# Antibody swaps against a TfoX N-terminal domain-containing protein

The target is a bacterial TfoX N-terminal domain-containing protein: MPYDEQLARRVRPLMALRRGFSEKKMFGGVAYFLDGNLCVGVSKDSLIVRVGLDAYEAALREPHVTTFGPVKRVMRGWVLVCPGGLEQLGSIRSWVERGVEFVETLPPK

The starting antibody Fv, with its heavy chain (HC) and light chain (LC) each numbered sequentially: VH: QVQLQQSGPRLVRPSQTLSLTCAISGDSVTNSKVDWSWIRQSPSRGLEWLGRTYYRGRWRNYYAVSVKSRITVNPDTSRNQFTLQLNSVTPEDTALYYCARLEERSDYPTEFAYWGQGTLVTVSS VL: QSALTQPASVSGSPGQSITISCTGTSSDPKPMNYVSWYQQHPDKAPKVLLYDATKRASGVSSRFSGSKSGNTASLTISGLQAEDQADYHCSSPLEGNQHVFGGGTKLTVL

Computed backbone of the complex, before any changes:
């Protein structure tokens, strides 16, 4: 399997009732959108989170958080939360809410 | 005070299009923190949400699965109103139709806080 | 086939407390966090009582309270009064940008 379906089953319920929710297979995994803006996604064993430029550097300083994208074309404002950062109770919800907080500032696509 | 005032015909023949209008006072149809909805009520189905429109940079529409092939909800910013069009009606579409403002709280649609007065529409030969 | 199930009717005497249930059909209890409740008198539009399962709308008496346990939300009316005789509806969001109402409950005050 190209991505952790158990992680996706834990993430999707945190998104599915939100206004403007949609989903699409992307990045070899699944991506969750609000009004056409990608908010969070699952790639392999990790959670993709769009935190935005203002929160980006602070998010990268947290344990188990790395850049997202190819080495030469890192997507600033996006982070990858590795499995160690998702183990504590409430960690997945907290990261999803951070993505939602940013995406709600964006115009719909 | 937010008020929703409905208008439209009370009798529609089968196979025709049901059209209703909801005029808004005390708010703007472009208010991005709410959705503008149509709901109907019948003895056999109770209250039934039909669809909504909302503005956030551009217009979005979402419709109940049961009617999505026949329904359109359209905003009209120049008249500060929104409309319901339901195509190809049958007697089963006979109902009391309401427009309502759906509140959005913390990224979730929550409650229908303001309702129009209701329009009883009969679909009959 | 309603995604939210309510009893068809309930009754009580003045001064008593009554509870109206609203149960989802899905194993996922999360929609019950966002249930709203409406009171509807004859020939009137519904009036919101509660939202987010437990929060009272502005101007609503503290006699109306809400709770949620698992896949069931509940409306409790304490100190029942004659004017509480009405129809009561629950609603919640559902996946796919959907919204649903329960079948409604007729409350009779004896």
């Amino acid at each position: 399997m190209p991505y952790d379906e158990q992680l996706a089953r834990r993430v999707r319920p945190l998104m599915a009732l939100r206004r403007g929710f949609s989903e699409k297979k992307m990045f070899g995994g699944v991506a969750y959108f609000l009004d056409g803006n990608l908010c969070v996604g699952v790639s392999k064993d990790s959670l993709i989170v769009r935190v935005g430029l203002d929160a980006y550097e602070a998010a990268l300083r947290e344990p188990h958080v790395t850049t997202f994208g190819p080495v030469k074309r890192v997507m600033r404002g996006w982070v990858l939360v590795c499995p160690g950062g998702l183990e504590q109770l409430g960690s997945i919800r907290s990261w999803v809410e951070r993505g939602v907080e940013f995406v709600e500032t964006l115009p719909p696509k | 005070q937010v008020q929703l005032q409905q208008s439209g015909p009370r009798l529609v023949r089968p196979s025709q299009t049901l059209s209703l209008t909801c005029a808004i006072s005390g708010d703007s149809v472009t208010n991005s923190k709410v959705d503008w909805s149509w709901i109907r009520q019948s003895p056999s189905r109770g209250l039934e949400w039909l669809g909504r429109t909302y503005y956030r940079g551009r217009w979005r529409n979402y419709y109940a699965v049961s009617v999505k092939s026949r329904i359109t909800v359209n905003p009209d910013t120049s008249r500060n109103q929104f409309t319901l069009q339901l195509n190809s009606v049958t007697p089963e579409d006979t109902a009391l139709y309401y427009c309502a403002r759906l509140e959005e709280r913390s990224d979730y649609p929550t409650e229908f806080a303001y309702w129009g007065q209701g329009t009883l529409v009969t679909v009959s030969s | 086939q309603s995604a939210l199930t309510q009893p068809a009717s309930v009754s009580g005497s003045p001064g008593q407390s009554i509870t109206i249930s609203c149960t989802g059909t899905s194993s996922d209890p999360k929609p019950m966090n966002y249930v709203s409740w409406y009171q509807q008198h004859p020939d009137k539009a519904p009036k919101v009582l509660l939202y987010d399962a437990t929060k009272r709308a502005s101007g609503v008496s503290s006699r109306f309270s809400g709770s949620k346990s698992g896949n069931t939300a509940s409306l409790t009316i304490s100190g029942l009064q004659a004017e509480d005789q009405a129809d009561y509806h629950c609603s919640s969001p559902l996946e796919g940008n959907q919204h649903v109402f329960g079948g409604g409950t007729k409350l009779t005050v004896l």

All structures and binding effects here are computed rather than measured, and could be mistaken.

## Design 1: HC Asp107Ser

In CDR-H3, HC Asp107 forms a salt bridge with target Arg18 and a backbone hydrogen bond with target Arg19, while lying near target Glu104. What happens when serine removes its charge?

Prediction: Predicted affinity is much higher, and this design becomes the baseline. Serine keeps the backbone bond, packs against and hydrogen-bonds to target Arg18, and adds a backbone-mediated bond to target Glu104. It probably escapes repulsion from that glutamate while preserving a polar contact with the arginine.

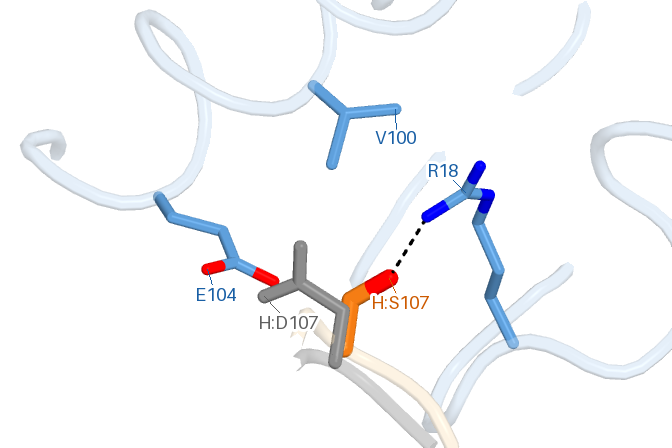
HC Asp107Ser beside target Arg18 and Glu104, with the old side chain gray, the new one orange and target residues blue. In every panel, a dashed line is a polar contact in that particular model; a bond that most other predictions lack is treated as absent in the text.

## Design 2: HC Arg56Lys and LC Lys30Glu

HC Arg56, in CDR-H2, pairs with target Asp35, hydrogen-bonds to the target backbone around Glu104 and lies near target Arg19. LC Lys30, in CDR-L1, rests on target Pro13. How does a conservative swap fare alongside a charge reversal?

Prediction: The pair is predicted to improve binding, and both swaps join the baseline. HC Lys56 forms salt bridges with target Asp35 and Glu104, while LC Glu30 forms one with target Arg93. Better charge matching is a plausible cause, though neither swap can be credited alone.

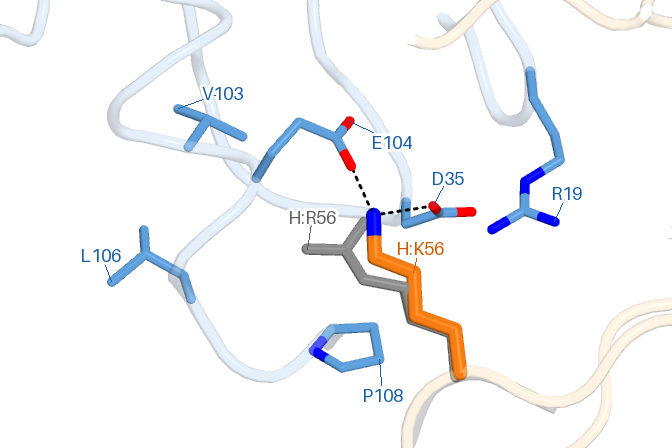
HC Arg56Lys among target Arg19, Asp35, Glu104 and Pro108.

## Design 3: HC Arg60Lys

HC Arg60, also in CDR-H2, leans against target Asp35. Does it matter which basic residue sits here?

Prediction: The swap is predicted to be neutral, so the baseline keeps arginine. Lysine only grazes target Asp35, Pro108 and Lys109, suggesting that close packing here adds little.

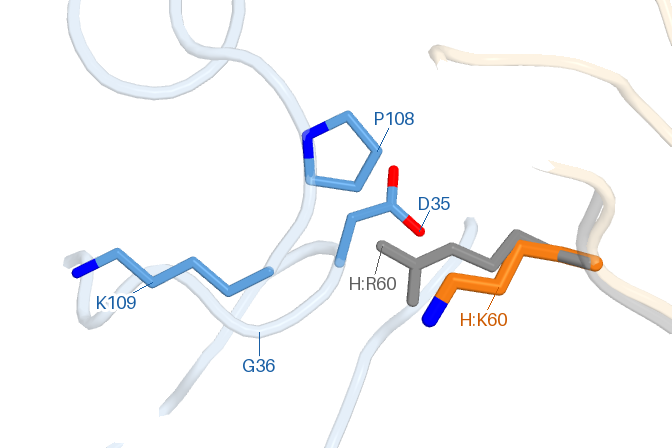
HC Arg60Lys near target Asp35, Pro108 and Lys109.

## Design 4: HC Tyr54Phe and HC Tyr108Gly

HC Tyr54 in CDR-H2 lies against target Arg19 and hydrogen-bonds to target Asp35. HC Tyr108 in CDR-H3 covers target Leu17 and Arg18, hydrogen-bonding to the latter and to the target's Leu14 backbone. What follows if one loses its hydroxyl and the other its whole side chain?

Prediction: The swaps are predicted to destabilize the complex greatly, and neither is kept. HC Phe54 retains only target Arg19, and HC Gly108 makes no lasting contact. Neighboring HC Ser107 also loses its hold on target Arg18. Lost packing and hydrogen bonds probably explain the drop, but each swap's share is unknown.

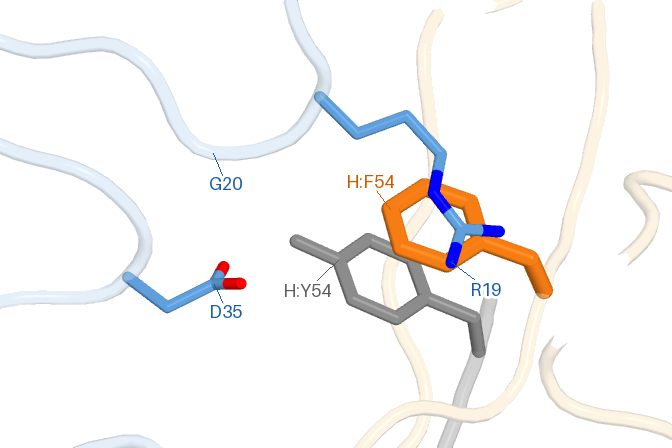
HC Tyr54Phe with target Arg19, Gly20 and Asp35.

## Design 5: HC Pro109Phe

HC Pro109 in CDR-H3 sits against target Arg19. What does a larger, aromatic ring do there?

Prediction: Predicted affinity is about the same, and proline stays. Phenylalanine still meets target Arg19, but HC Ser32 and Glu104 lose contacts with that arginine. Any benefit from the larger ring may be offset nearby.

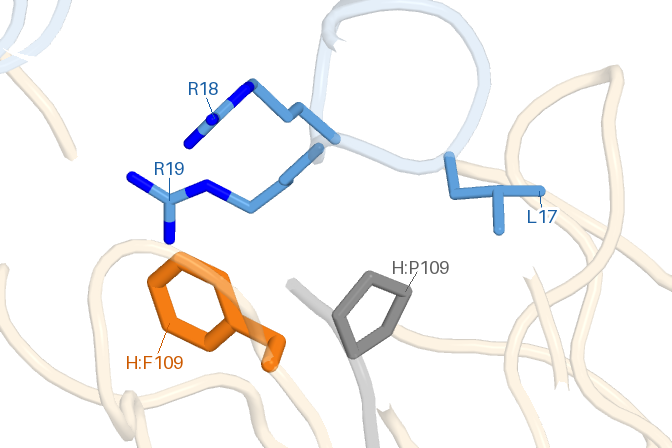
HC Pro109Phe beside target Leu17, Arg18 and Arg19.

## Design 6: HC Glu104Asn

HC Glu104 in CDR-H3 touches target Arg19 and lies close to the target's own Glu104. Does an uncharged amide change the balance?

Prediction: The swap is predicted to be tolerated without a gain, leaving the baseline unchanged. Asparagine keeps the packing and removes the like-charge pairing, so relieving that repulsion seems insufficient by itself.

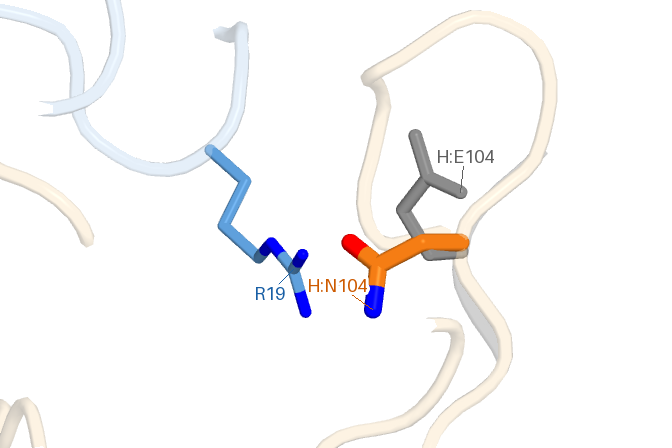
HC Glu104Asn next to target Arg19.

## Design 7: LC Asn97Ile

LC Asn97 in CDR-L3 hydrogen-bonds to the backbone of target Gly20 and Phe21. How does a hydrophobic side chain of similar size compare?

Prediction: Isoleucine is predicted to be highly damaging and is dropped. It merely brushes the target around Gly20, and HC Ser107 and Pro109 lose contacts with target Arg18 and Arg19, respectively. The likely problem is that a hydrocarbon side chain cannot hydrogen-bond to exposed backbone.

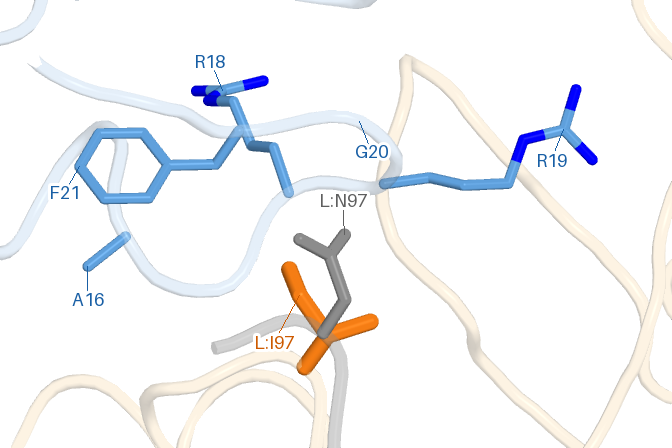
LC Asn97Ile near target Ala16, Gly20 and Phe21.

## Design 8: HC Asp35Leu and HC Lys56Thr

HC Asp35 in CDR-H1 forms a salt bridge with target Arg19, while HC Lys56 pairs with target Asp35 and Glu104. What if both become uncharged?

Prediction: The combination is predicted to impair binding, so the baseline stands. HC Leu35 packs against target Arg19, and HC Thr56 scarcely reaches the target. The missing salt bridges are the probable cost, although the two positions cannot be separated here.

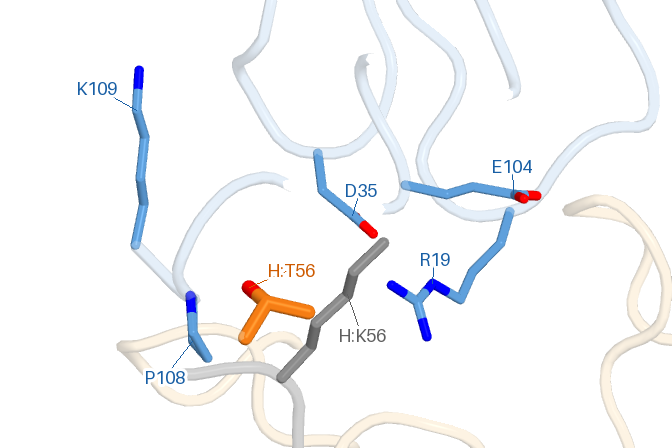
HC Lys56Thr among target Arg19, Asp35, Glu104 and Pro108.

## Design 9: HC Tyr54Arg

HC Tyr54 contacts both the positive Arg19 and the negative Asp35 of the target. How does arginine fare between them?

Prediction: Predicted affinity is far lower, and tyrosine stays. HC Arg54 gains a salt bridge to target Asp35 but puts a positive charge beside target Arg19, which loses its hydrogen bond with HC Ser32. Repulsion and loss of the ring may outweigh the new pairing.

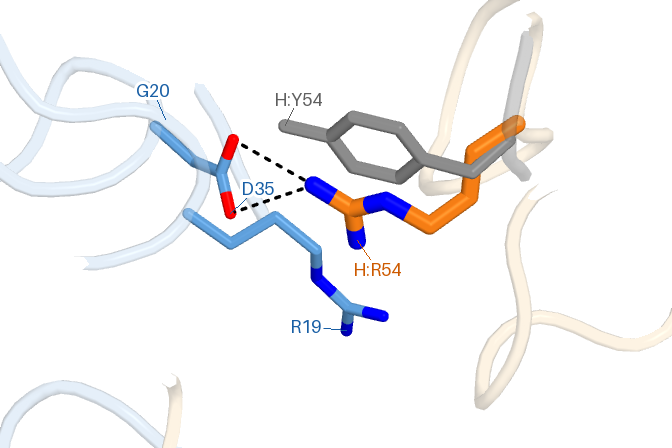
HC Tyr54Arg with target Arg19, Gly20 and Asp35.

## Design 10: HC Tyr54His

The same tyrosine offers a ring to target Arg19 and a hydrogen bond to target Asp35. What about histidine's smaller, polar ring?

Prediction: The swap is predicted to be neutral and is not carried forward. Histidine packs against and hydrogen-bonds to target Arg19. The salt bridges from HC Asp35 to target Arg19 and from HC Lys56 to target Asp35 disappear, while the lysine gains bonds to the target backbone. A mostly uncharged ring appears sufficient, perhaps because these changes compensate for one another.

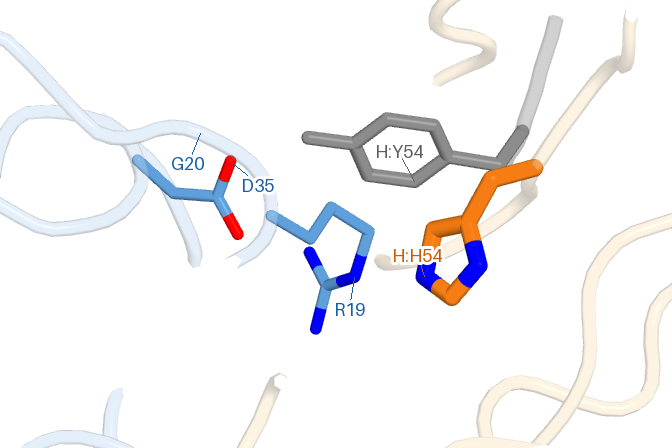
HC Tyr54His with target Arg19, Gly20 and Asp35.

## Design 11: HC Ser32Asn

HC Ser32 in CDR-H1 makes a backbone hydrogen bond to target Arg19. Does a longer polar side chain make a difference?

Prediction: Predicted affinity is essentially unchanged, and serine remains. Asparagine makes the same bond, presumably because a backbone contact depends little on the side chain.

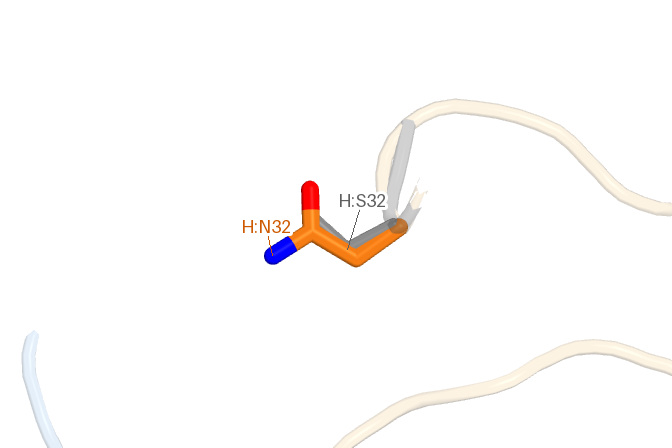
HC Ser32Asn, with no target residue near enough to be drawn.

## Design 12: HC Asp35Tyr and LC Leu94Pro

HC Asp35 pairs with target Arg19, whereas LC Leu94 in CDR-L3 only skims target Leu17. What do an aromatic ring and a proline bring?

Prediction: Together they are predicted to be severely deleterious, and both are discarded. The modelled complex has no reliable arrangement, so contacts cannot explain the result. Tyrosine might crowd target Arg19 while removing its charge partner, or proline might distort CDR-L3.

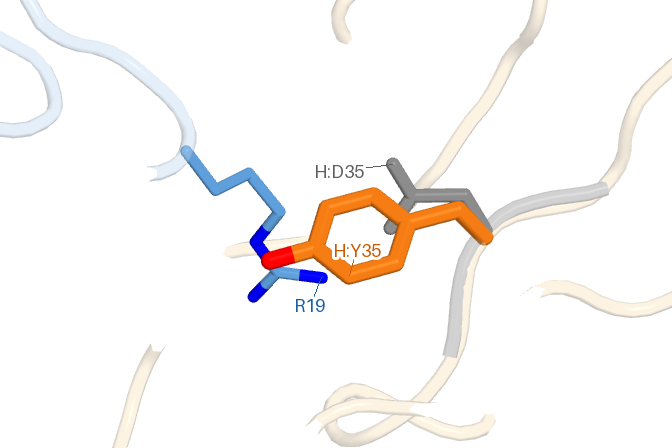
HC Asp35Tyr beside target Arg19, with the variant laid onto the baseline's pose.

## Design 13: LC Asn97Asp

LC Asn97 presents its amide to the backbone of target Gly20 and Phe21. How does an acid of nearly identical shape behave?

Prediction: Aspartate is predicted to destabilize the complex and is not kept. The bond to target Gly20 survives, but the one to Phe21 is lost, possibly because a carboxylate cannot donate a hydrogen bond. Partial bonding would fit a milder penalty than isoleucine's.

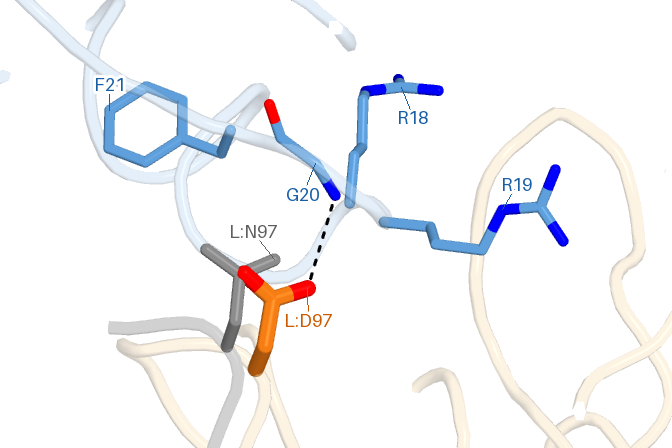
LC Asn97Asp near target Gly20 and Phe21.

## Design 14: HC Glu104Val and LC Leu94Ala

HC Glu104 rests on target Arg19 near target Glu104, and LC Leu94 has only a glancing contact with target Leu17. What comes of small nonpolar residues at both sites?

Prediction: The pair is predicted to be beneficial and enters the baseline. HC Val104 still packs against target Arg19, without the like-charge pairing, and LC Ala94 still hardly meets target Leu17. Since asparagine also removes that charge without a gain, valine's nonpolar shape or the smaller LC residue may matter. The contacts do not settle which.

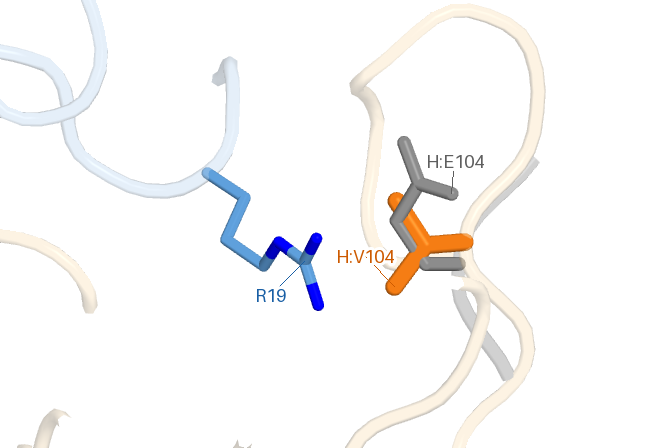
HC Glu104Val next to target Arg19.

## What this target wants from a binder

Design 14 is the best overall, with predicted affinity far above the start. It carries HC Arg56Lys, Glu104Val and Asp107Ser, plus LC Lys30Glu and Leu94Ala.

Its sequence: VH: QVQLQQSGPRLVRPSQTLSLTCAISGDSVTNSKVDWSWIRQSPSRGLEWLGRTYYKGRWRNYYAVSVKSRITVNPDTSRNQFTLQLNSVTPEDTALYYCARLEVRSSYPTEFAYWGQGTLVTVSS VL: QSALTQPASVSGSPGQSITISCTGTSSDPEPMNYVSWYQQHPDKAPKVLLYDATKRASGVSSRFSGSKSGNTASLTISGLQAEDQADYHCSSPAEGNQHVFGGGTKLTVL

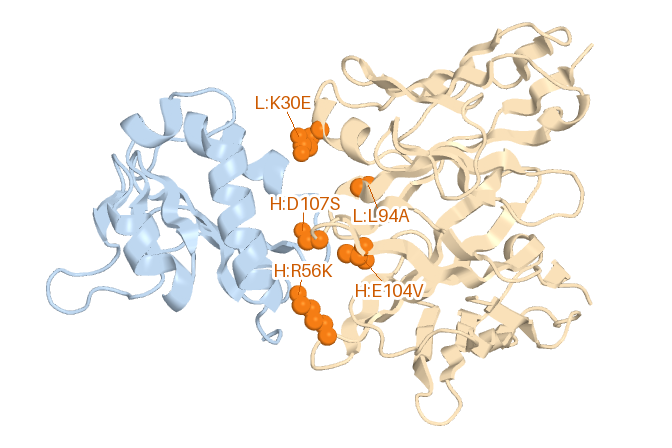
The whole final complex, with the target pale blue, the binder pale orange and side chains that differ from the start as orange spheres.

The modelled interface centers on the target stretch from Leu17 to Phe21. Around target Arg19, the predictions favor an uncharged ring at HC 54 and serine over aspartate at HC 107, while asparagine at LC 97 suits the adjoining target backbone.

With less certainty, because the swaps come in pairs, they favor aspartate at HC 35, tyrosine at HC 108, and small nonpolar residues at HC 104 and LC 94. The same holds for lysine at HC 56, facing target Asp35 and Glu104, and glutamate at LC 30, facing target Arg93. HC 32, 60 and 109 tolerate the alternatives tried.

The predictions argue against arginine at HC 54, a hydrophobic or acidic residue at LC 97, and combinations that strip away the central salt bridges or tyrosine contacts.